# A nanobody meets a RidA family protein

How do you cover greasy side chains, pair up charges and satisfy loop backbone, all with one surface? That was the problem posed by this site on a RidA family protein from Bacteroidota, where each polar group stripped of water needed a new partner. Every structure and binding effect I describe was computed, and none was measured.

The target: MESIYFNFNILYISGAVTNDITAKGITSVYNALKASLSSYGATFEHVVKENLYTTDIETMKKYNYVRKGFYKGDFPAATWVQIERLYMPKAKLEVELIAHLPK

The starting nanobody: QVQLVESGGRLVQTGGSLRLSCAASGDTFSIYEMGWFRQAPGKEREFVAAISRSGGSTYYADSVAGRFTISRDNAKNTVALQMNSLKPEDTAIYYCAALYFAPRRGYDTYWGQGTQVTVSS

Structure prediction before any mutation:
């Protein structure tokens, strides 16, 4: 298939948010992302970039094993940033995704 | 896991026509790009035709372009290969292929068992 290129849609998945950086809160974020991906017929296998914003990066690192489960250990390119605040005052974690899905 | 069953292969005369069909089951058909490949005795399996998930784009090997047409029906979970102006060189086992793209891993290919096409002189 060396000379064949199929077209792709680029999916921009809106950020999912939690006020709670625990196993439960992180699971809720990734379940929301899963639902958003699924509405396009995509899975975490289609994700090419993850942007993760948190008010407490050390706690997020502690609970990263939850995120590992959703990717089945096969991570996309990811940027993790500790920030002063998110748009909603009580929010502590927000994750947005970019995915590629064949037409 | 997607399962593919080809049908329609038979003996035909040079210049004849034949339509192959491939039925897909066991997974969501619309997530797969689809293709046909063939393998003659003693040769490597070679690309014949491919079609996008939606059916909007088709691709053909130079050796079959203008003679073969790939199509799909996502409502019936089928892909077909219409073969016209058949030549003895088209004699091969024809395989249906489902192509799953995961951008970080590339393509995973799932094969049917094949159907024999024989083109006599």
């Amino acid at each position: 298939m060396e000379s064949i290129y199929f077209n792709f849609n680029i999916l921009y998945i809106s950020g999912a948010v939690t006020n709670d950086i625990t196993a439960k809160g992180i699971t809720s974020v990734y379940n929301a992302l899963k639902a958003s991906l699924s509405s396009y017929g995509a899975t975490f296998e289609h994700v090419v970039k993850e942007n993760l914003y948190t008010t407490d990066i050390e706690t997020m690192k502690k609970y990263n094993y939850v995120r590992k489960g959703f990717y089945k250990g096969d991570f996309p390119a990811a940027t993790w940033v500790q920030i002063e605040r998110l748009y909603m005052p009580k929010a502590k974690l927000e994750v947005e995704l970019i995915a590629h899905l064949p037409k | 896991q997607v399962q593919l069953v080809e049908s329609g292969g038979r003996l035909v005369q040079t210049g004849g026509s034949l339509r192959l069909s491939c039925a897909a089951s066991g997974d969501t058909f619309s997530i797969y790009e689809m293709g046909w490949f063939r393998q003659a005795p003693g040769k490597e399996r070679e690309f014949v035709a491919a079609i996008s998930r939606s059916g909007g784009s088709t691709y053909y090997a130079d050796s079959v372009a203008g003679r073969f047409t790939i199509s799909r029906d996502n409502a019936k979970n089928t892909v077909a290969l219409q073969m016209n102006s058949l030549k003895p060189e088209d004699t091969a086992i024809y395989y249906c292929a489902a192509l799953y793209f995961a951008p970080r891993r590339g393509y995973d290919t799932y094969w049917g068992q094949g159907t024999q096409v024989t083109v006599s002189s």

Numbering runs sequentially along each chain, with no antibody scheme. Residues belong to the binder unless I label them as the target's. Each mutant was built on, and compared with, the best design so far.

## The CDR2 and CDR3 loops

The first mutant combined p.Arg53Val in CDR2 with p.Tyr100Thr in CDR3. Arg53 had lain against target Pro102 and Lys103, hydrogen-bonding to their backbone, while Tyr100 bonded to target Glu45. Together, the edits severely impaired predicted binding. No reliable pose emerged. Shorter side chains probably couldn't reach those partners, but I can't divide the blame.

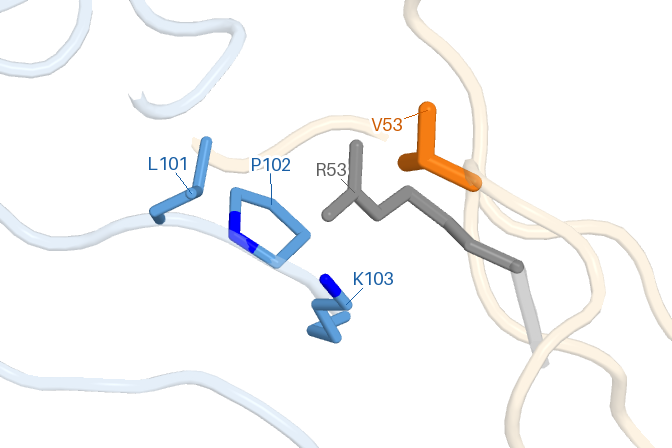
The p.Arg53Val edit beside target Leu101, Pro102 and Lys103, with the old side chain gray, the new one orange and target residues blue. These views use one predicted model apiece and draw its polar contacts as dashes; a bond that most other predictions lack is treated as absent in the text.

Next came p.Ser57Arg, where the CDR2 serine only grazed target Asn7. It was a setback for predicted binding. The complex had no dependable arrangement, perhaps because a positive charge was unwelcome near target Lys103.

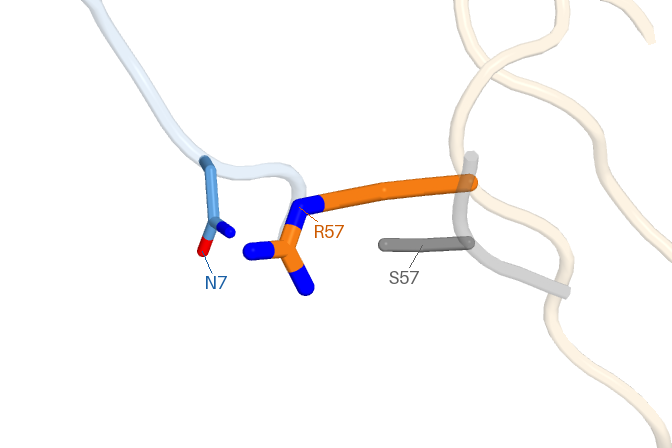
The p.Ser57Arg edit beside target Asn7.

In CDR3, p.Pro103Asp replaced a proline nestled against target His46, Val48 and His100. My read on the prediction: probably a large loss in affinity. The binder's placement became uncertain. Aspartate presumably loosened the loop and brought charge to a spot suited to a nonpolar ring.

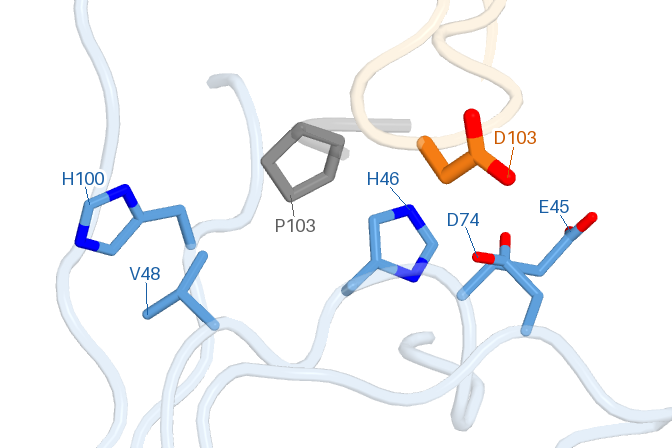
The p.Pro103Asp mutant laid onto the earlier pose, with target Glu45, His46, Val48, Asp74 and His100.

Next door, p.Arg104Lys changed a residue that salt-bridged target Asp74 and hydrogen-bonded to the backbone of target Phe44, Val47, Asp74 and Phe75. The edit had essentially no effect on predicted binding. Lysine kept the bridge and most of those bonds, so a long, positive side chain apparently sufficed. We stayed with arginine.

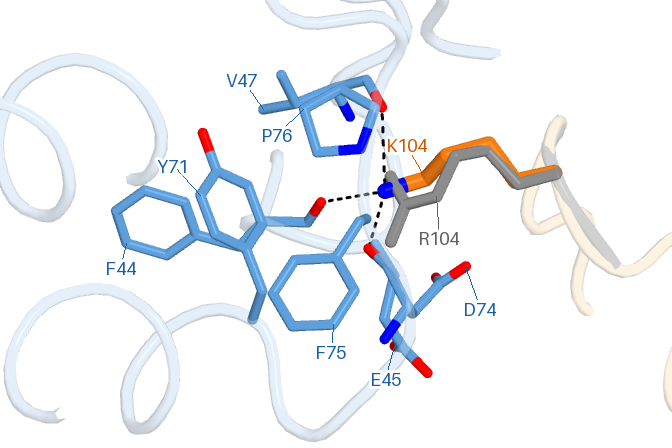
The p.Arg104Lys edit among target Phe44, Glu45, Val47, Asp74 and Phe75.

Back in CDR2, p.Ser52Ile enlarged a residue resting on target Phe6. This was a neutral change for modelled binding. Isoleucine also reached target Lys103, but Arg53 lost hold of target Pro102, so gains and losses may have cancelled. Serine stayed.

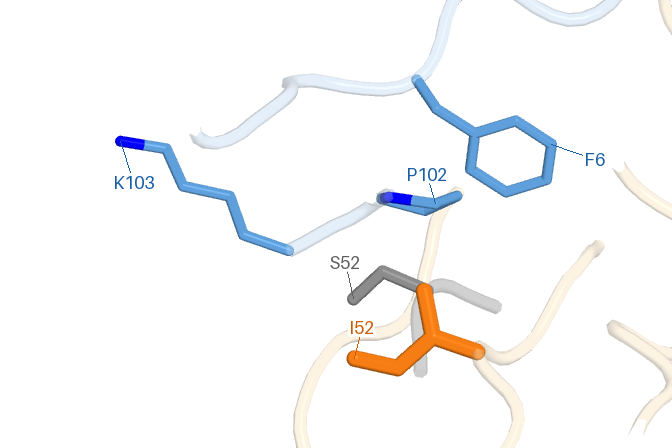
The p.Ser52Ile edit beside target Phe6, Pro102 and Lys103.

Then came p.Ile51Met with p.Arg105Tyr. Ile51 in CDR2 hardly met target Phe6, whereas Arg105 in CDR3 salt-bridged target Glu45. My read: probably a steep drop in predicted affinity. No convincing pose remained. I suspect the lost charge, though neither edit was tested alone.

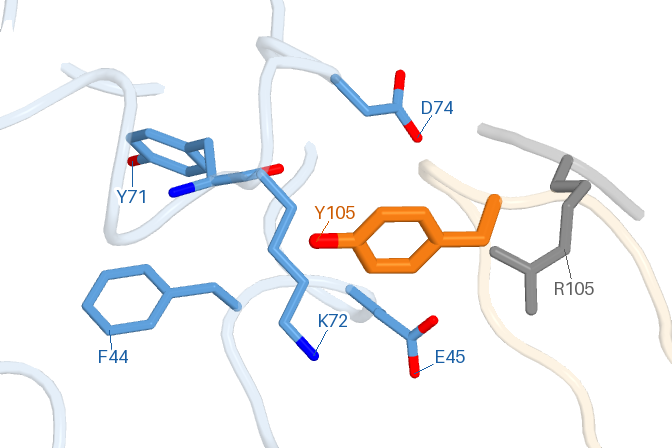
The p.Arg105Tyr edit laid onto the earlier pose, near target Phe44, Glu45 and Asp74.

Another mutant paired p.Ser54Gln with p.Ser57Tyr. These CDR2 serines just brushed target Lys103 and Asn7, respectively. In this binder, the pair improved predicted binding, and it became the best design so far. Tyr57 leaned on both target residues and hydrogen-bonded to the lysine, while Tyr59 gained bonds to target Asn7. Gln54 stayed peripheral. The contacts pointed to tyrosine's reach, without isolating its contribution.

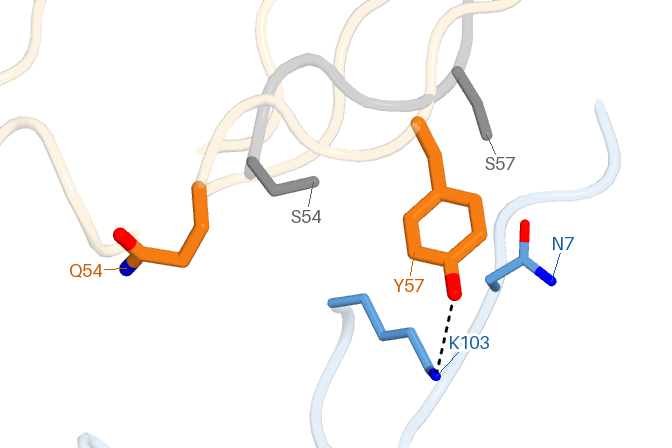
The p.Ser54Gln and p.Ser57Tyr edits beside target Asn7 and Lys103.

## Around the target's two termini

In CDR3, p.Leu99Ile reshaped a residue covering target Met1 and Phe6. It set modelled binding back. Isoleucine left both and merely skimmed target Ile4. These side chains are isomers, so I infer that the branch point mattered more than greasiness.

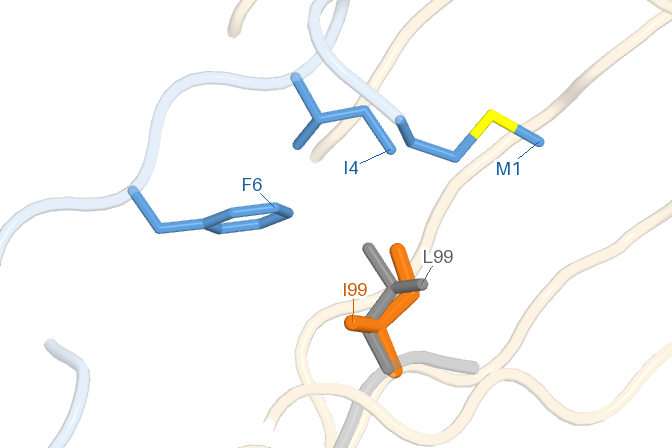
The p.Leu99Ile edit near target Met1, Ile4 and Phe6.

With p.Arg53Tyr, we revisited the arginine that now lay along target Leu101, Pro102 and Lys103. My reading was a probable large loss in computed affinity. The binder found no settled position. Like valine, tyrosine lacks arginine's long, flexible, positive side chain, which may have suited the target's C-terminal end.

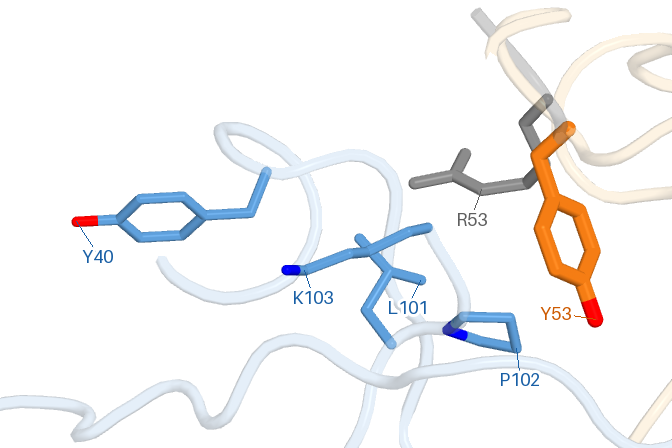
The p.Arg53Tyr edit near target Tyr40, Leu101, Pro102 and Lys103.

The edit p.Tyr107Arg replaced a CDR3 ring touching target Met1 and Phe6. It badly impaired predicted binding. Arginine still met target Phe6, but both it and Leu99 lost target Met1. A charge probably fitted poorly on this oily patch.

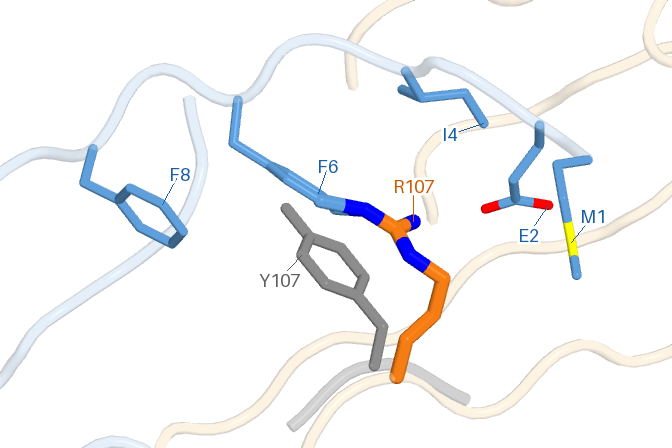
The p.Tyr107Arg edit near target Met1, Ile4, Phe6 and Phe8.

Now consider p.Tyr59Phe in CDR2. The tyrosine sat on target Phe6 and hydrogen-bonded to target Asn7. Removing its hydroxyl was a setback for computed binding. Phenylalanine contacted target Ile4, Tyr5 and Phe6, but the hydrogen bonds vanished, and Leu99 and Tyr107 slipped off target Phe6. The hydroxyl may have helped align the interface.

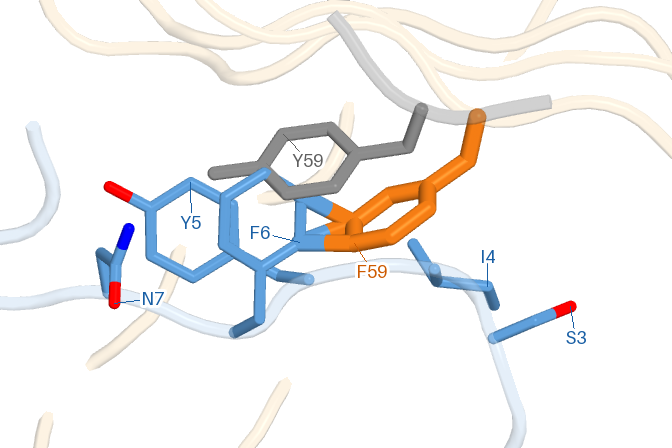
The p.Tyr59Phe edit along target Ile4, Tyr5, Phe6 and Asn7.

## The aromatic residues of CDR3

Next, p.Phe101Trp enlarged a ring that rested against target Phe8 and Pro102, its backbone bonded to target His46. Here was my read: probably a gain in predicted affinity. Tryptophan kept those contacts and added target His100, while Ala102 settled against target Glu45. The broader ring probably filled the space better, and this became the best design so far.

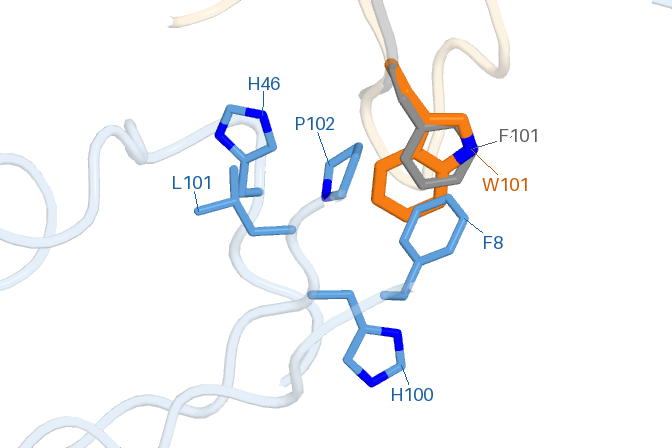
The p.Phe101Trp edit among target Phe8, His46, His100 and Pro102.

Then p.Tyr107Phe trimmed a residue that now touched only target Phe6. The edit impaired modelled binding. Phenylalanine made no lasting contact, and Glu33, Phe37 and Ala50 lost contacts too. Taken with the arginine result, this suggested that both ring and hydroxyl mattered, though the contacts don't explain the hydroxyl's role.

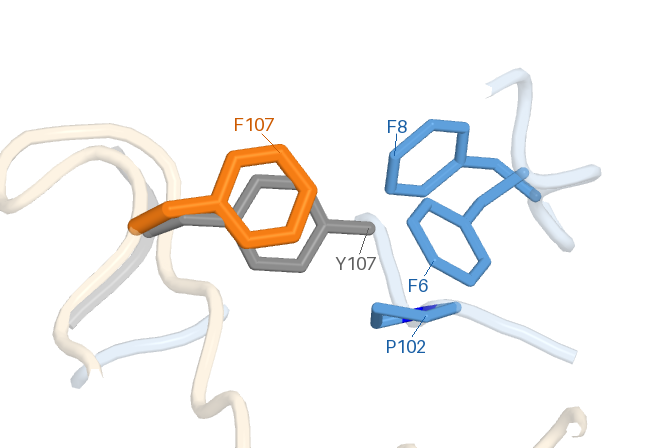
The p.Tyr107Phe edit near target Phe6, Phe8 and Pro102.

With p.Tyr100Gln, we changed a tyrosine that hydrogen-bonded to target Glu45 and lay against it and target His46. This was a major setback for predicted binding. Glutamine can donate hydrogen bonds, yet it held nothing steadily. Presumably the ring supplied both surface and reach.

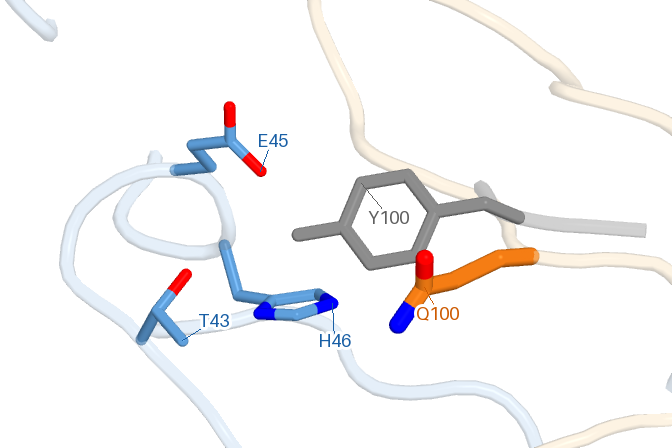
The p.Tyr100Gln edit near target Thr43, Glu45 and His46.

The edit p.Tyr100Gly removed that same side chain from target Glu45 and His46 altogether. My read: probably a heavy loss in modelled affinity. There was no trustworthy pose. Glycine, like glutamine and threonine, lacked the ring, and it may also have slackened the loop.

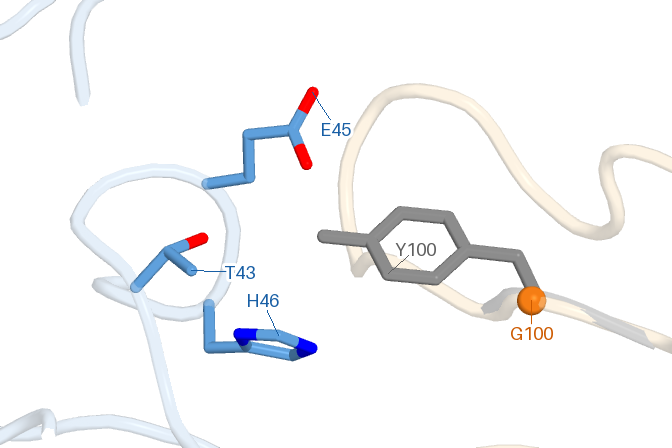
The p.Tyr100Gly edit near target Thr43, Glu45 and His46.

## Across the three loops

One mutant combined the reversions p.Tyr57Ser and p.Trp101Phe. Tyr57 had covered target Asn7 and Lys103, and Trp101 target Phe8, His100 and Pro102. Together, they sharply impaired predicted binding. Serine scarcely reached target Asn7, and phenylalanine kept only target Pro102. Lost surface was the likely cause, and Gln54 evidently couldn't compensate.

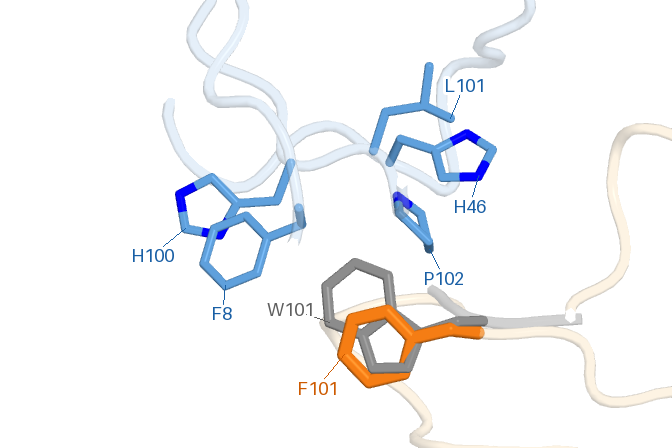
The p.Trp101Phe edit among target Phe8, His46, His100 and Pro102.

Then p.Ile31Arg came with p.Arg105Leu. Ile31 in CDR1 only skirted target Gly41, while Arg105 bridged to target Glu45. The pair was a severe setback for computed binding. Neither new residue held on to the target. Both mutants lacking Arg105 had fared badly, implicating its salt bridge, although each carried another edit.

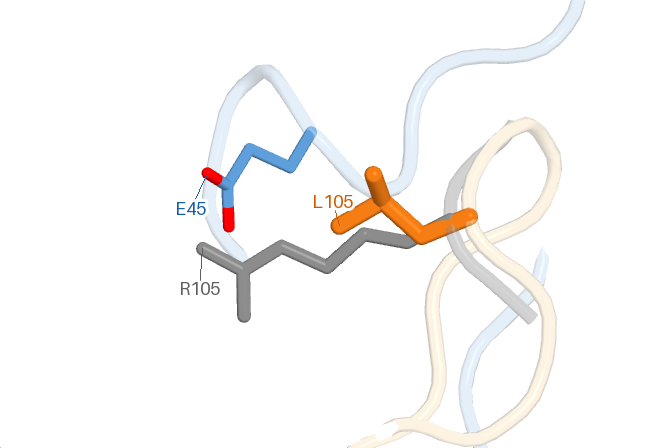
The p.Arg105Leu edit beside target Glu45.

With p.Tyr57Asp, a small acid replaced the ring lying on target Asn7 and Lys103. My read on the prediction: probably a gain in affinity. Aspartate gave up that packing and hydrogen-bonded to target Asn7. Since arginine had hurt here, I suspect that negative charge suited the neighborhood of target Lys103, though no salt bridge appeared. This edit was kept.

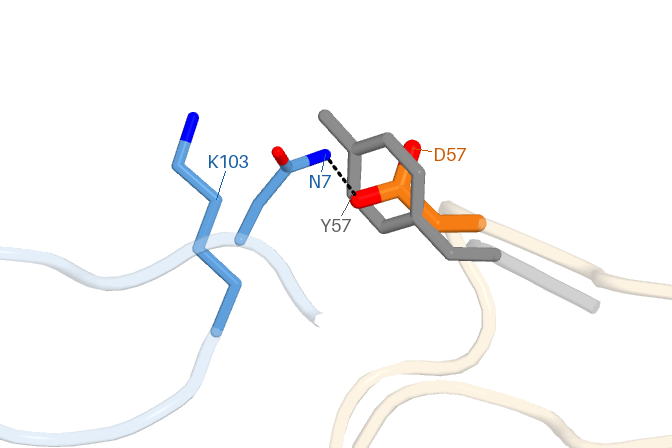
The p.Tyr57Asp edit beside target Asn7 and Lys103.

## What this target wants

The best design overall carried p.Ser54Gln, p.Ser57Asp and p.Phe101Trp. It was predicted to bind far better than the starting nanobody, with a confidently modelled interface.

Its sequence: QVQLVESGGRLVQTGGSLRLSCAASGDTFSIYEMGWFRQAPGKEREFVAAISRQGGDTYYADSVAGRFTISRDNAKNTVALQMNSLKPEDTAIYYCAALYWAPRRGYDTYWGQGTQVTVSS

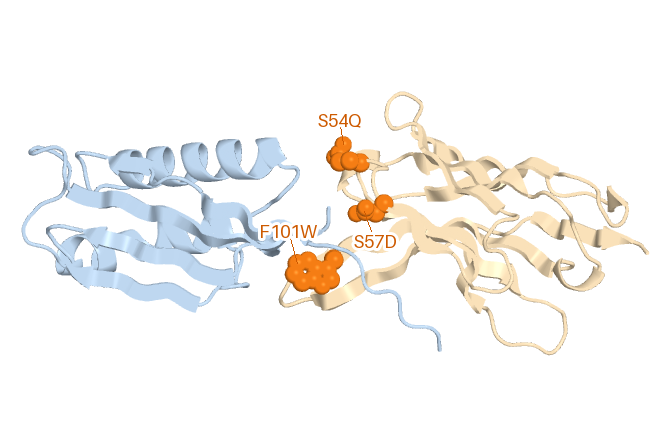
The final complex, with the target pale blue, the binder pale orange and side chains that differ from the start as orange spheres.

So what did the predictions favor? In CDR3, they favored Tyr100 against target Glu45 and His46, a broad Trp101 against target Phe8, His100 and Pro102, and Pro103 against target His46 and Val48. Position 104 took either arginine or lysine facing target Asp74, and, less certainly, Arg105 was wanted for target Glu45.

Around target Phe6, they favored Leu99, Tyr59 and Tyr107. In CDR2, they favored Arg53 along the target's C-terminus and a small, acidic hydrogen-bonding partner for target Asn7 at position 57. Position 52 tolerated isoleucine, and Gln54 had no demonstrated benefit of its own.

The predictions argued against arginine at 57 or 107, aspartate at 103, isoleucine at 99, and stripping the ring from Tyr100. They also warned against calling tyrosine to phenylalanine harmless: at both 59 and 107, the hydroxyl was worth keeping.